# Side-chain swaps in an antibody Fv against a MIP18 family-like protein

The target is a MIP18 family-like domain-containing protein from Thermogemmatispora, and the sequence used here may be a single domain of it. The site is made mostly of loops, with some helix and strand, and mixes aromatic and aliphatic side chains with acidic and small polar ones.

Target sequence: MMTSTERLMQALAEVQDPELSISIVDMGLVQRLQEQEGQVTVELTLTSTGCPCADWIREDIEQRLLAEPGVREVKVVFSWERPWTPQRLTLRGRHALRQLGYALES

The starting binder is this antibody Fv: VH: QVQLQQPGAELVKPGASVKLSCKASGYSFTTGIMNWVKQRPGQGLEWIGNILLPAGYTNYNERFKSKATLTVDTSSSTAYMQLSSLTSDDSAVYYCARTDILVGGLAYWGQGTLVTVSA VL: EIVMTQAAPSVPVTPGESVSISCRSSKSLLYGGNNYKLYWFLQRPGQSPQLLIYRASNRASGVPDRFSGSGSGTAFTLRISRVEAEDVGVYYCLQRRYRPSTFGAGTKLELK

Binder residues carry H: for the heavy chain or L: for the light chain, and residues without a prefix belong to the target. Numbering is sequential along each chain and follows no antibody scheme. All structures and binding changes here come from computer prediction, and none is measured.

## H:Y57R

H:Tyr57 in CDR-H2 lies against the target's Leu97, Tyr102 and Leu104, and the first variant replaces it with arginine. The swap is predicted to be severely damaging.

No reliable binding pose emerges, so there are no new contacts to inspect. Two leucines and a tyrosine make a largely hydrophobic surface, which probably suits a flat aromatic ring much better than a flexible, charged side chain.

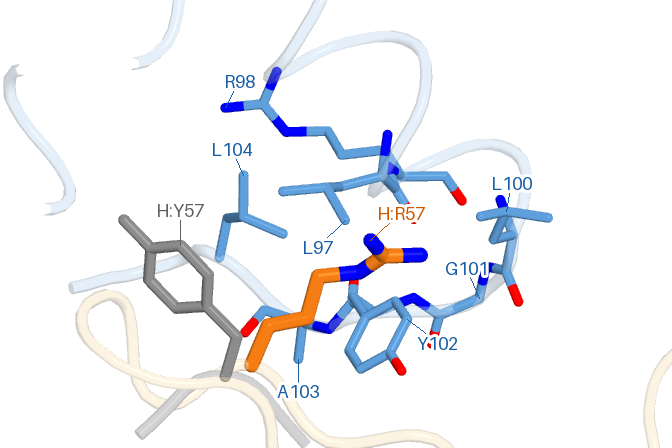
H:Y57R laid onto the earlier design's pose, with the old side chain in gray, the new one in orange, and target residues including Leu97, Tyr102 and Leu104 in blue. Here and below, any dashes link polar atoms that lie close in one sampled model; only those that persist from model to model count as bonds in the text.

## H:A55Y

In the same loop, H:Ala55 rests on the target's Pro86. Putting tyrosine there is computed to be strongly unfavorable.

The Fv can no longer be placed on the target with confidence. Aromatic rings often stack well on proline, but they need room, and this spot may have space for little more than a methyl group.

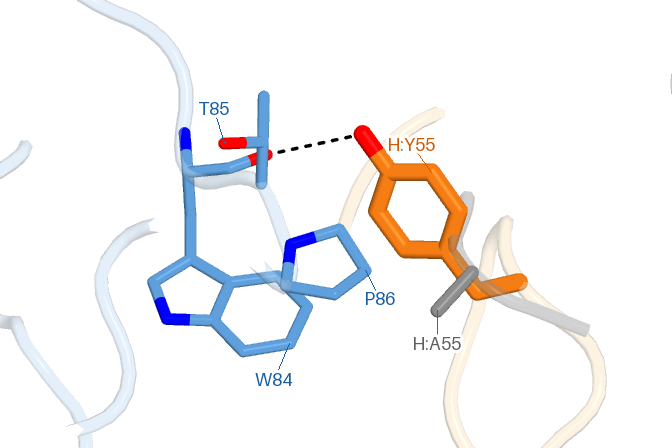
H:A55Y beside the target's Trp84, Thr85 and Pro86.

## H:T58W

This variant puts tryptophan in place of H:Thr58, a CDR-H2 residue whose backbone hydrogen-bonds to the backbone of the target's Ala103. It is predicted to be highly damaging.

The hydrogen bond survives, and the tryptophan even adds packing against Ala103, so the contacts do not explain the loss. One possibility is that the small, beta-branched threonine better supports the local backbone shape.

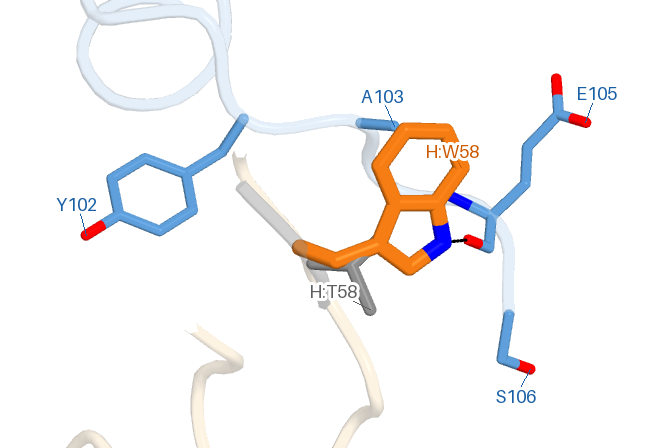
H:T58W with the target's Tyr102, Ala103, Glu105 and Ser106.

## H:Y57L

Leucine now replaces H:Tyr57, the ring that covers Leu97, Tyr102 and Leu104 on the target. Against the starting design, still the best design so far, this is computed to be very unfavorable.

The binding pose is again uncertain. Since leucine is nonpolar and uncharged, hydrophobicity alone seems insufficient here. The patch probably needs the reach and broad face of the ring.

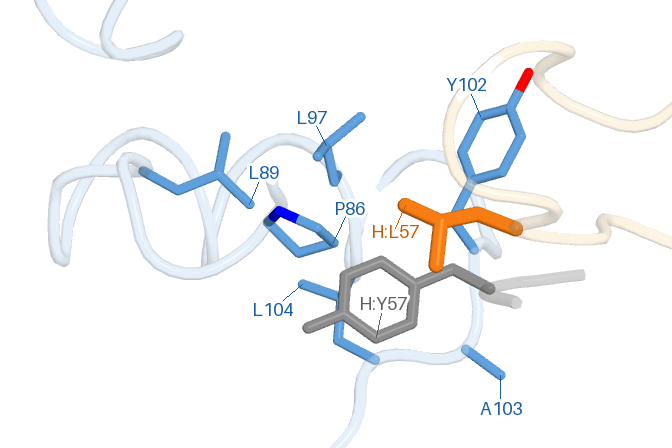
H:Y57L among target residues including Leu89, Leu97, Tyr102 and Leu104.

## H:L102Y

In CDR-H3, H:Leu102 contacts the target's Thr47, Ile57 and Phe78. Swapping it for tyrosine is predicted to be advantageous, and this variant becomes the best design so far.

H:Tyr102 keeps those partners, reaches Leu29, Leu44 and Thr45 as well, and hydrogen-bonds to the Thr45 backbone. Leucine likely left this pocket partly empty, whereas tyrosine fills it and brings a hydroxyl that can pair with the main chain. Elsewhere, H:Tyr27 now meets Thr49, H:Ile101 meets Thr47, and L:Lys37 gains a hydrogen bond to the Pro18 backbone.

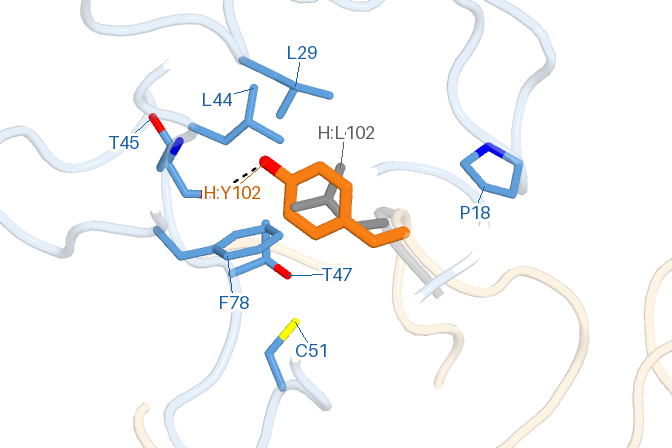
H:L102Y with target residues including Leu29, Leu44, Thr45, Thr47 and Phe78.

## L:Y31Q

L:Tyr31 in CDR-L1 touches the target's Gln16 and Ser21 and hydrogen-bonds to the Ser21 backbone. Glutamine in its place is computed to be favorable, so the swap is carried forward with H:L102Y.

L:Gln31 keeps only the packing against Ser21, and the contacts offer no clear reason for the gain. A slimmer polar side chain may simply sit more easily beside this loop.

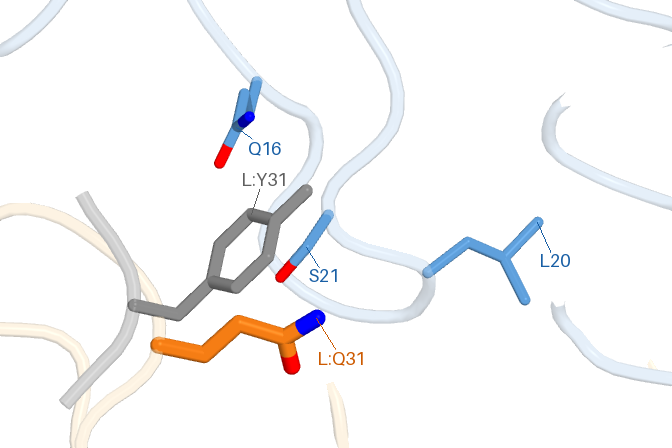
L:Y31Q next to the target's Gln16, Leu20 and Ser21.

## H:I33N

Starting from H:L102Y + L:Y31Q, this variant puts asparagine at H:Ile33, a CDR-H1 residue that leans on the target's Glu19 and Leu20. The result is computed to be unfavorable, and isoleucine stays.

H:Asn33 hydrogen-bonds to Glu19 and the target's Tyr102 but gives up Leu20. Around it, H:Thr99 gains a hydrogen bond to Glu19, H:Leu52 shifts from Trp84 to Tyr102, and L:Lys37 loses its bond to the Glu19 backbone. Polar groups must shed water before they pair, so the new bonds may not repay the lost nonpolar packing.

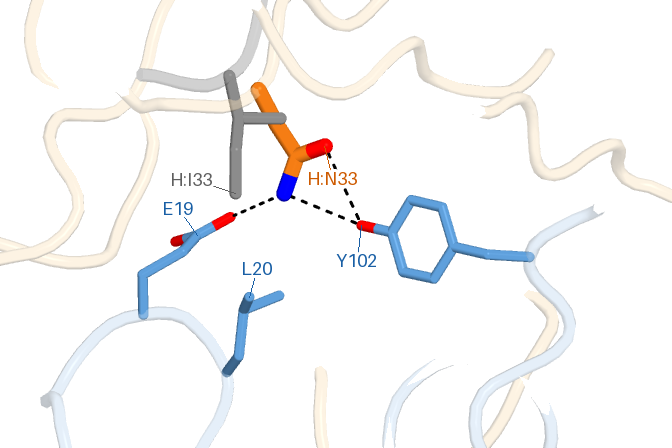
H:I33N with the target's Glu19, Leu20 and Tyr102.

## H:N50Y

H:Asn50 of CDR-H2 sits against the target's Tyr102 and forms a hydrogen bond with it. Changing the asparagine to tyrosine is predicted to be very damaging.

This variant yields no trustworthy pose. The compact amide probably fits its partner closely, and a much longer side chain could both break the bond and crowd the target's ring.

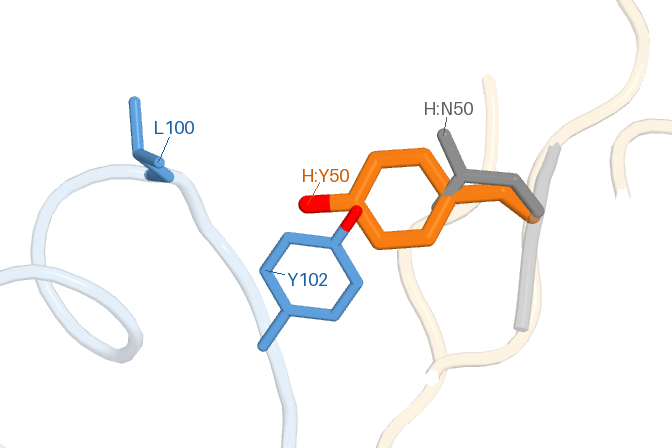
H:N50Y overlaid on the earlier design's pose, near the target's Leu100 and Tyr102.

## H:A55T

Here threonine replaces H:Ala55, the CDR-H2 contact with the target's Pro86. The swap is predicted to be damaging and is not kept.

H:Thr55 touches both Pro86 and Trp84, but H:Leu52 loses its own contact with Trp84. That fits a tight space, where a modest increase in size disturbs the neighboring packing and a ring as large as tyrosine costs much more.

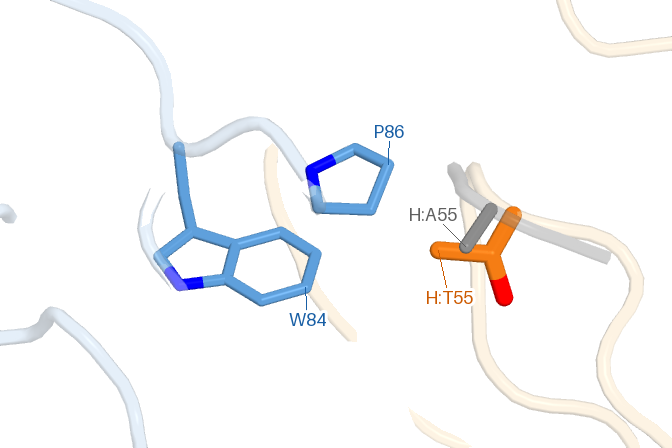
H:A55T beside the target's Trp84 and Pro86.

## H:T31D

H:Thr31 in CDR-H1 nestles against the target's Thr47 and Trp84. With aspartate there, the variant is computed to be unfavorable relative to the best design so far.

H:Asp31 keeps Thr47 but leaves Trp84 for Ser48, hydrogen-bonding to its side chain and backbone. H:Ser28 and H:Arg98 also gain bonds to Ser48, and H:Asp100 gains one to Thr49, while H:Ile101 loses Thr47. The lost packing and the cost of partly burying a charge plausibly outweigh this richer polar network.

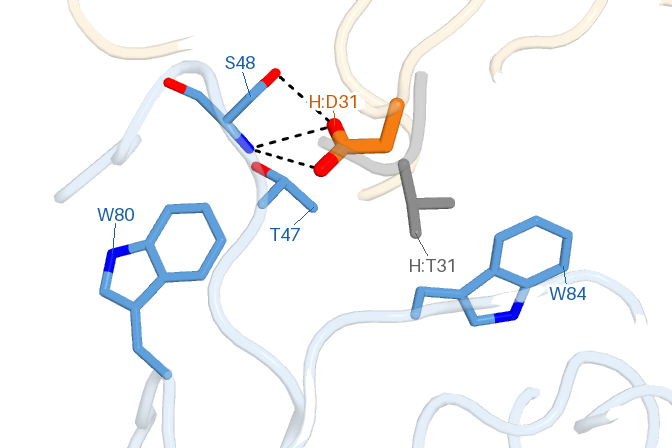
H:T31D with the target's Thr47, Ser48, Trp80 and Trp84.

## H:L52K

In the best design so far, H:Leu52 of CDR-H2 presses on the target's Trp84. A lysine at this position is predicted to be severely damaging.

The complex has no dependable pose. A likely cause is that lysine brings a charge into nonpolar surroundings, where it would lose water without finding an acidic partner.

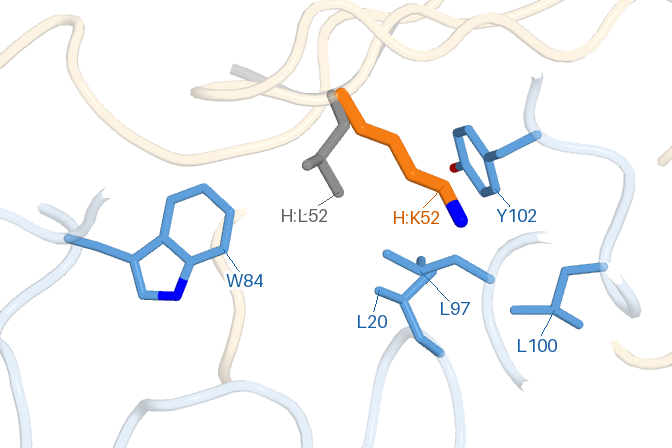
H:L52K placed on the earlier design's pose, with the target's Leu20, Trp84, Leu97, Leu100 and Tyr102.

## L:K37D

L:Lys37 in CDR-L1 hydrogen-bonds to the target's Ser21 and to the backbone of Pro18 and Glu19. Reversing its charge with aspartate is computed to be unfavorable, so lysine remains.

L:Asp37 only grazes Ser21. L:Asn35 picks up Trp56 and L:Arg55 bonds to the Pro18 backbone, while H:Leu52 comes off Trp84. Aspartate is short and cannot donate hydrogen bonds to backbone carbonyls as lysine does. It may also be repelled by a loop that carries Asp17 and Glu19.

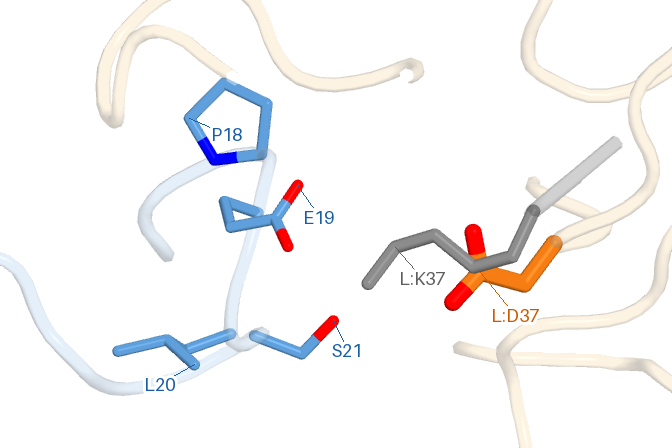
L:K37D alongside the target's Pro18, Glu19, Leu20 and Ser21.

## L:Y54R

L:Tyr54 is a framework residue that, in the best design so far, just brushes the target's Cys53. Arginine here is predicted to be advantageous, and the swap joins H:L102Y + L:Y31Q.

L:Arg54 makes no consistent contact with the target, so direct contacts do not account for the gain. H:Ile101 does acquire packing against Leu20, which could reflect a small adjustment of CDR-H3. Longer-range attraction to the site's acidic residues is another possibility.

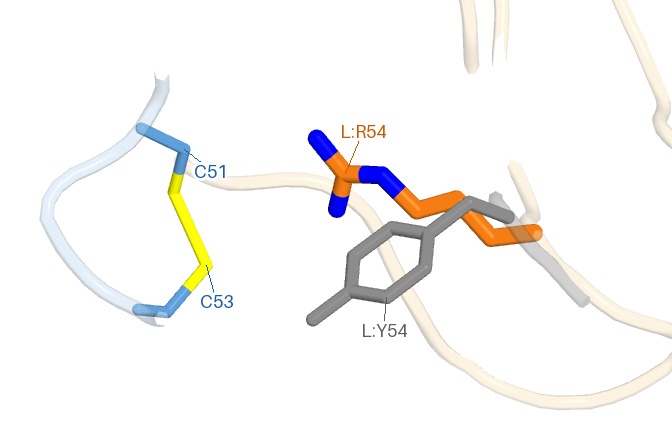
L:Y54R with the target's Cys51 and Cys53.

## H:A55K

On this updated design, lysine takes the place of H:Ala55 and its methyl contact with the target's Pro86. The swap is computed to be strongly unfavorable.

The prediction does not settle on a convincing pose. With aromatic, beta-branched and charged replacements all losing to alanine, lack of room is the simplest shared explanation.

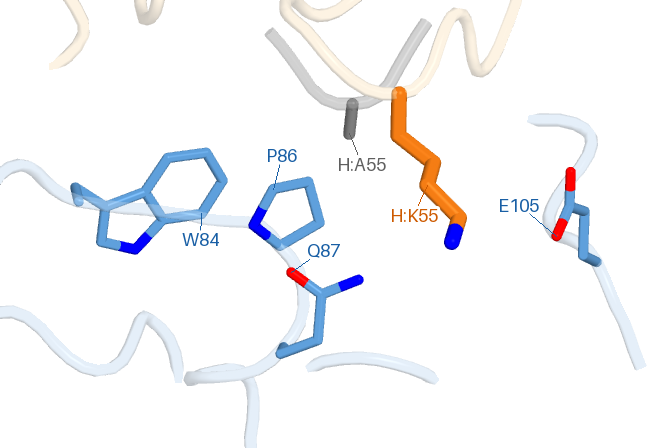
H:A55K near the target's Trp84, Pro86, Gln87 and Glu105.

## H:Y57D

This variant puts aspartate at H:Tyr57, which still lies across the target's Leu97, Tyr102 and Leu104. It is predicted to be highly damaging.

No pose can be assigned with confidence. A short carboxylate would cover little of this patch and be costly to bury. Taken with the arginine and leucine variants, it points to loss of the tyrosine ring as the common problem.

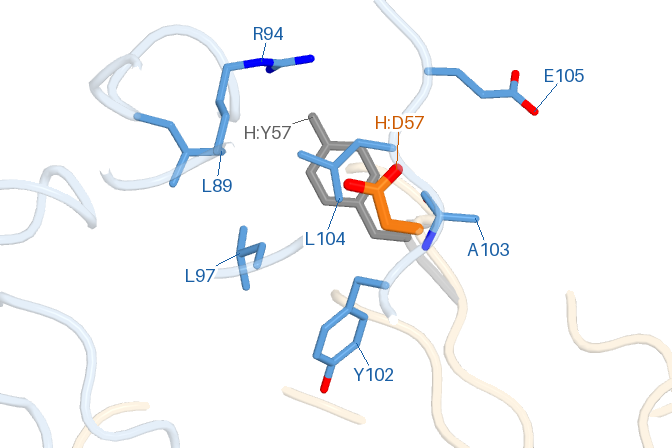
H:Y57D superimposed on the earlier design's pose, with target residues including Arg94, Leu97, Tyr102 and Leu104.

## H:L102Y + L:Y31Q + L:Y54R

The best design overall combines these swaps, and compared with the start it is computed to be far more favorable.

Final sequence: VH: QVQLQQPGAELVKPGASVKLSCKASGYSFTTGIMNWVKQRPGQGLEWIGNILLPAGYTNYNERFKSKATLTVDTSSSTAYMQLSSLTSDDSAVYYCARTDIYVGGLAYWGQGTLVTVSA VL: EIVMTQAAPSVPVTPGESVSISCRSSKSLLQGGNNYKLYWFLQRPGQSPQLLIRRASNRASGVPDRFSGSGSGTAFTLRISRVEAEDVGVYYCLQRRYRPSTFGAGTKLELK

Its interface is predicted with confidence. CDR-H2 covers the target's Trp84, Pro86 and much of the stretch from Leu97 to Leu104. CDR-H1 and CDR-H3 meet around Thr47, and the light chain holds the loop from Pro18 to Ser21 and touches Trp56.

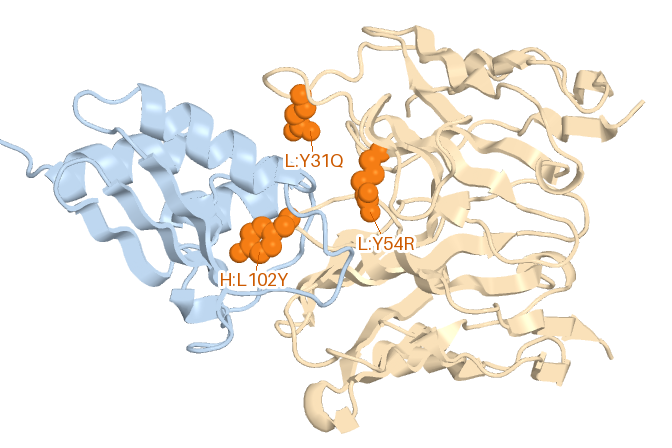
The whole final complex, with the target in pale blue, the binder in pale orange, and the side chains of H:L102Y + L:Y31Q + L:Y54R as orange spheres.

## What this target wants from a binder

The predictions favor tyrosine at two hydrophobic spots. H:Tyr57 covers Leu97, Tyr102 and Leu104, while H:Tyr102 occupies the pocket lined by Leu29, Leu44, Ile57 and Phe78 and bonds to the Thr45 backbone. Leucine does less well at both. Elsewhere in CDR-H2, they favor a compact amide at H:Asn50, a nonpolar side chain at H:Leu52, a very small one at H:Ala55, and H:Thr58 over tryptophan.

At the target's acidic loop, the modelled interface relies on positively charged donors. L:Lys37 reaches the backbone and Ser21, and L:Arg96 forms a salt bridge with Glu19, though no variant tests that residue. Toward the edge of the interface, L:Gln31 and L:Arg54 are preferred to tyrosine, for reasons that remain unclear.

The predictions argue against adding bulk or charge to the contact face of CDR-H2, placing an acid opposite the Glu19 loop, and trading the packing of H:Thr31 or H:Ile33 for extra hydrogen bonds.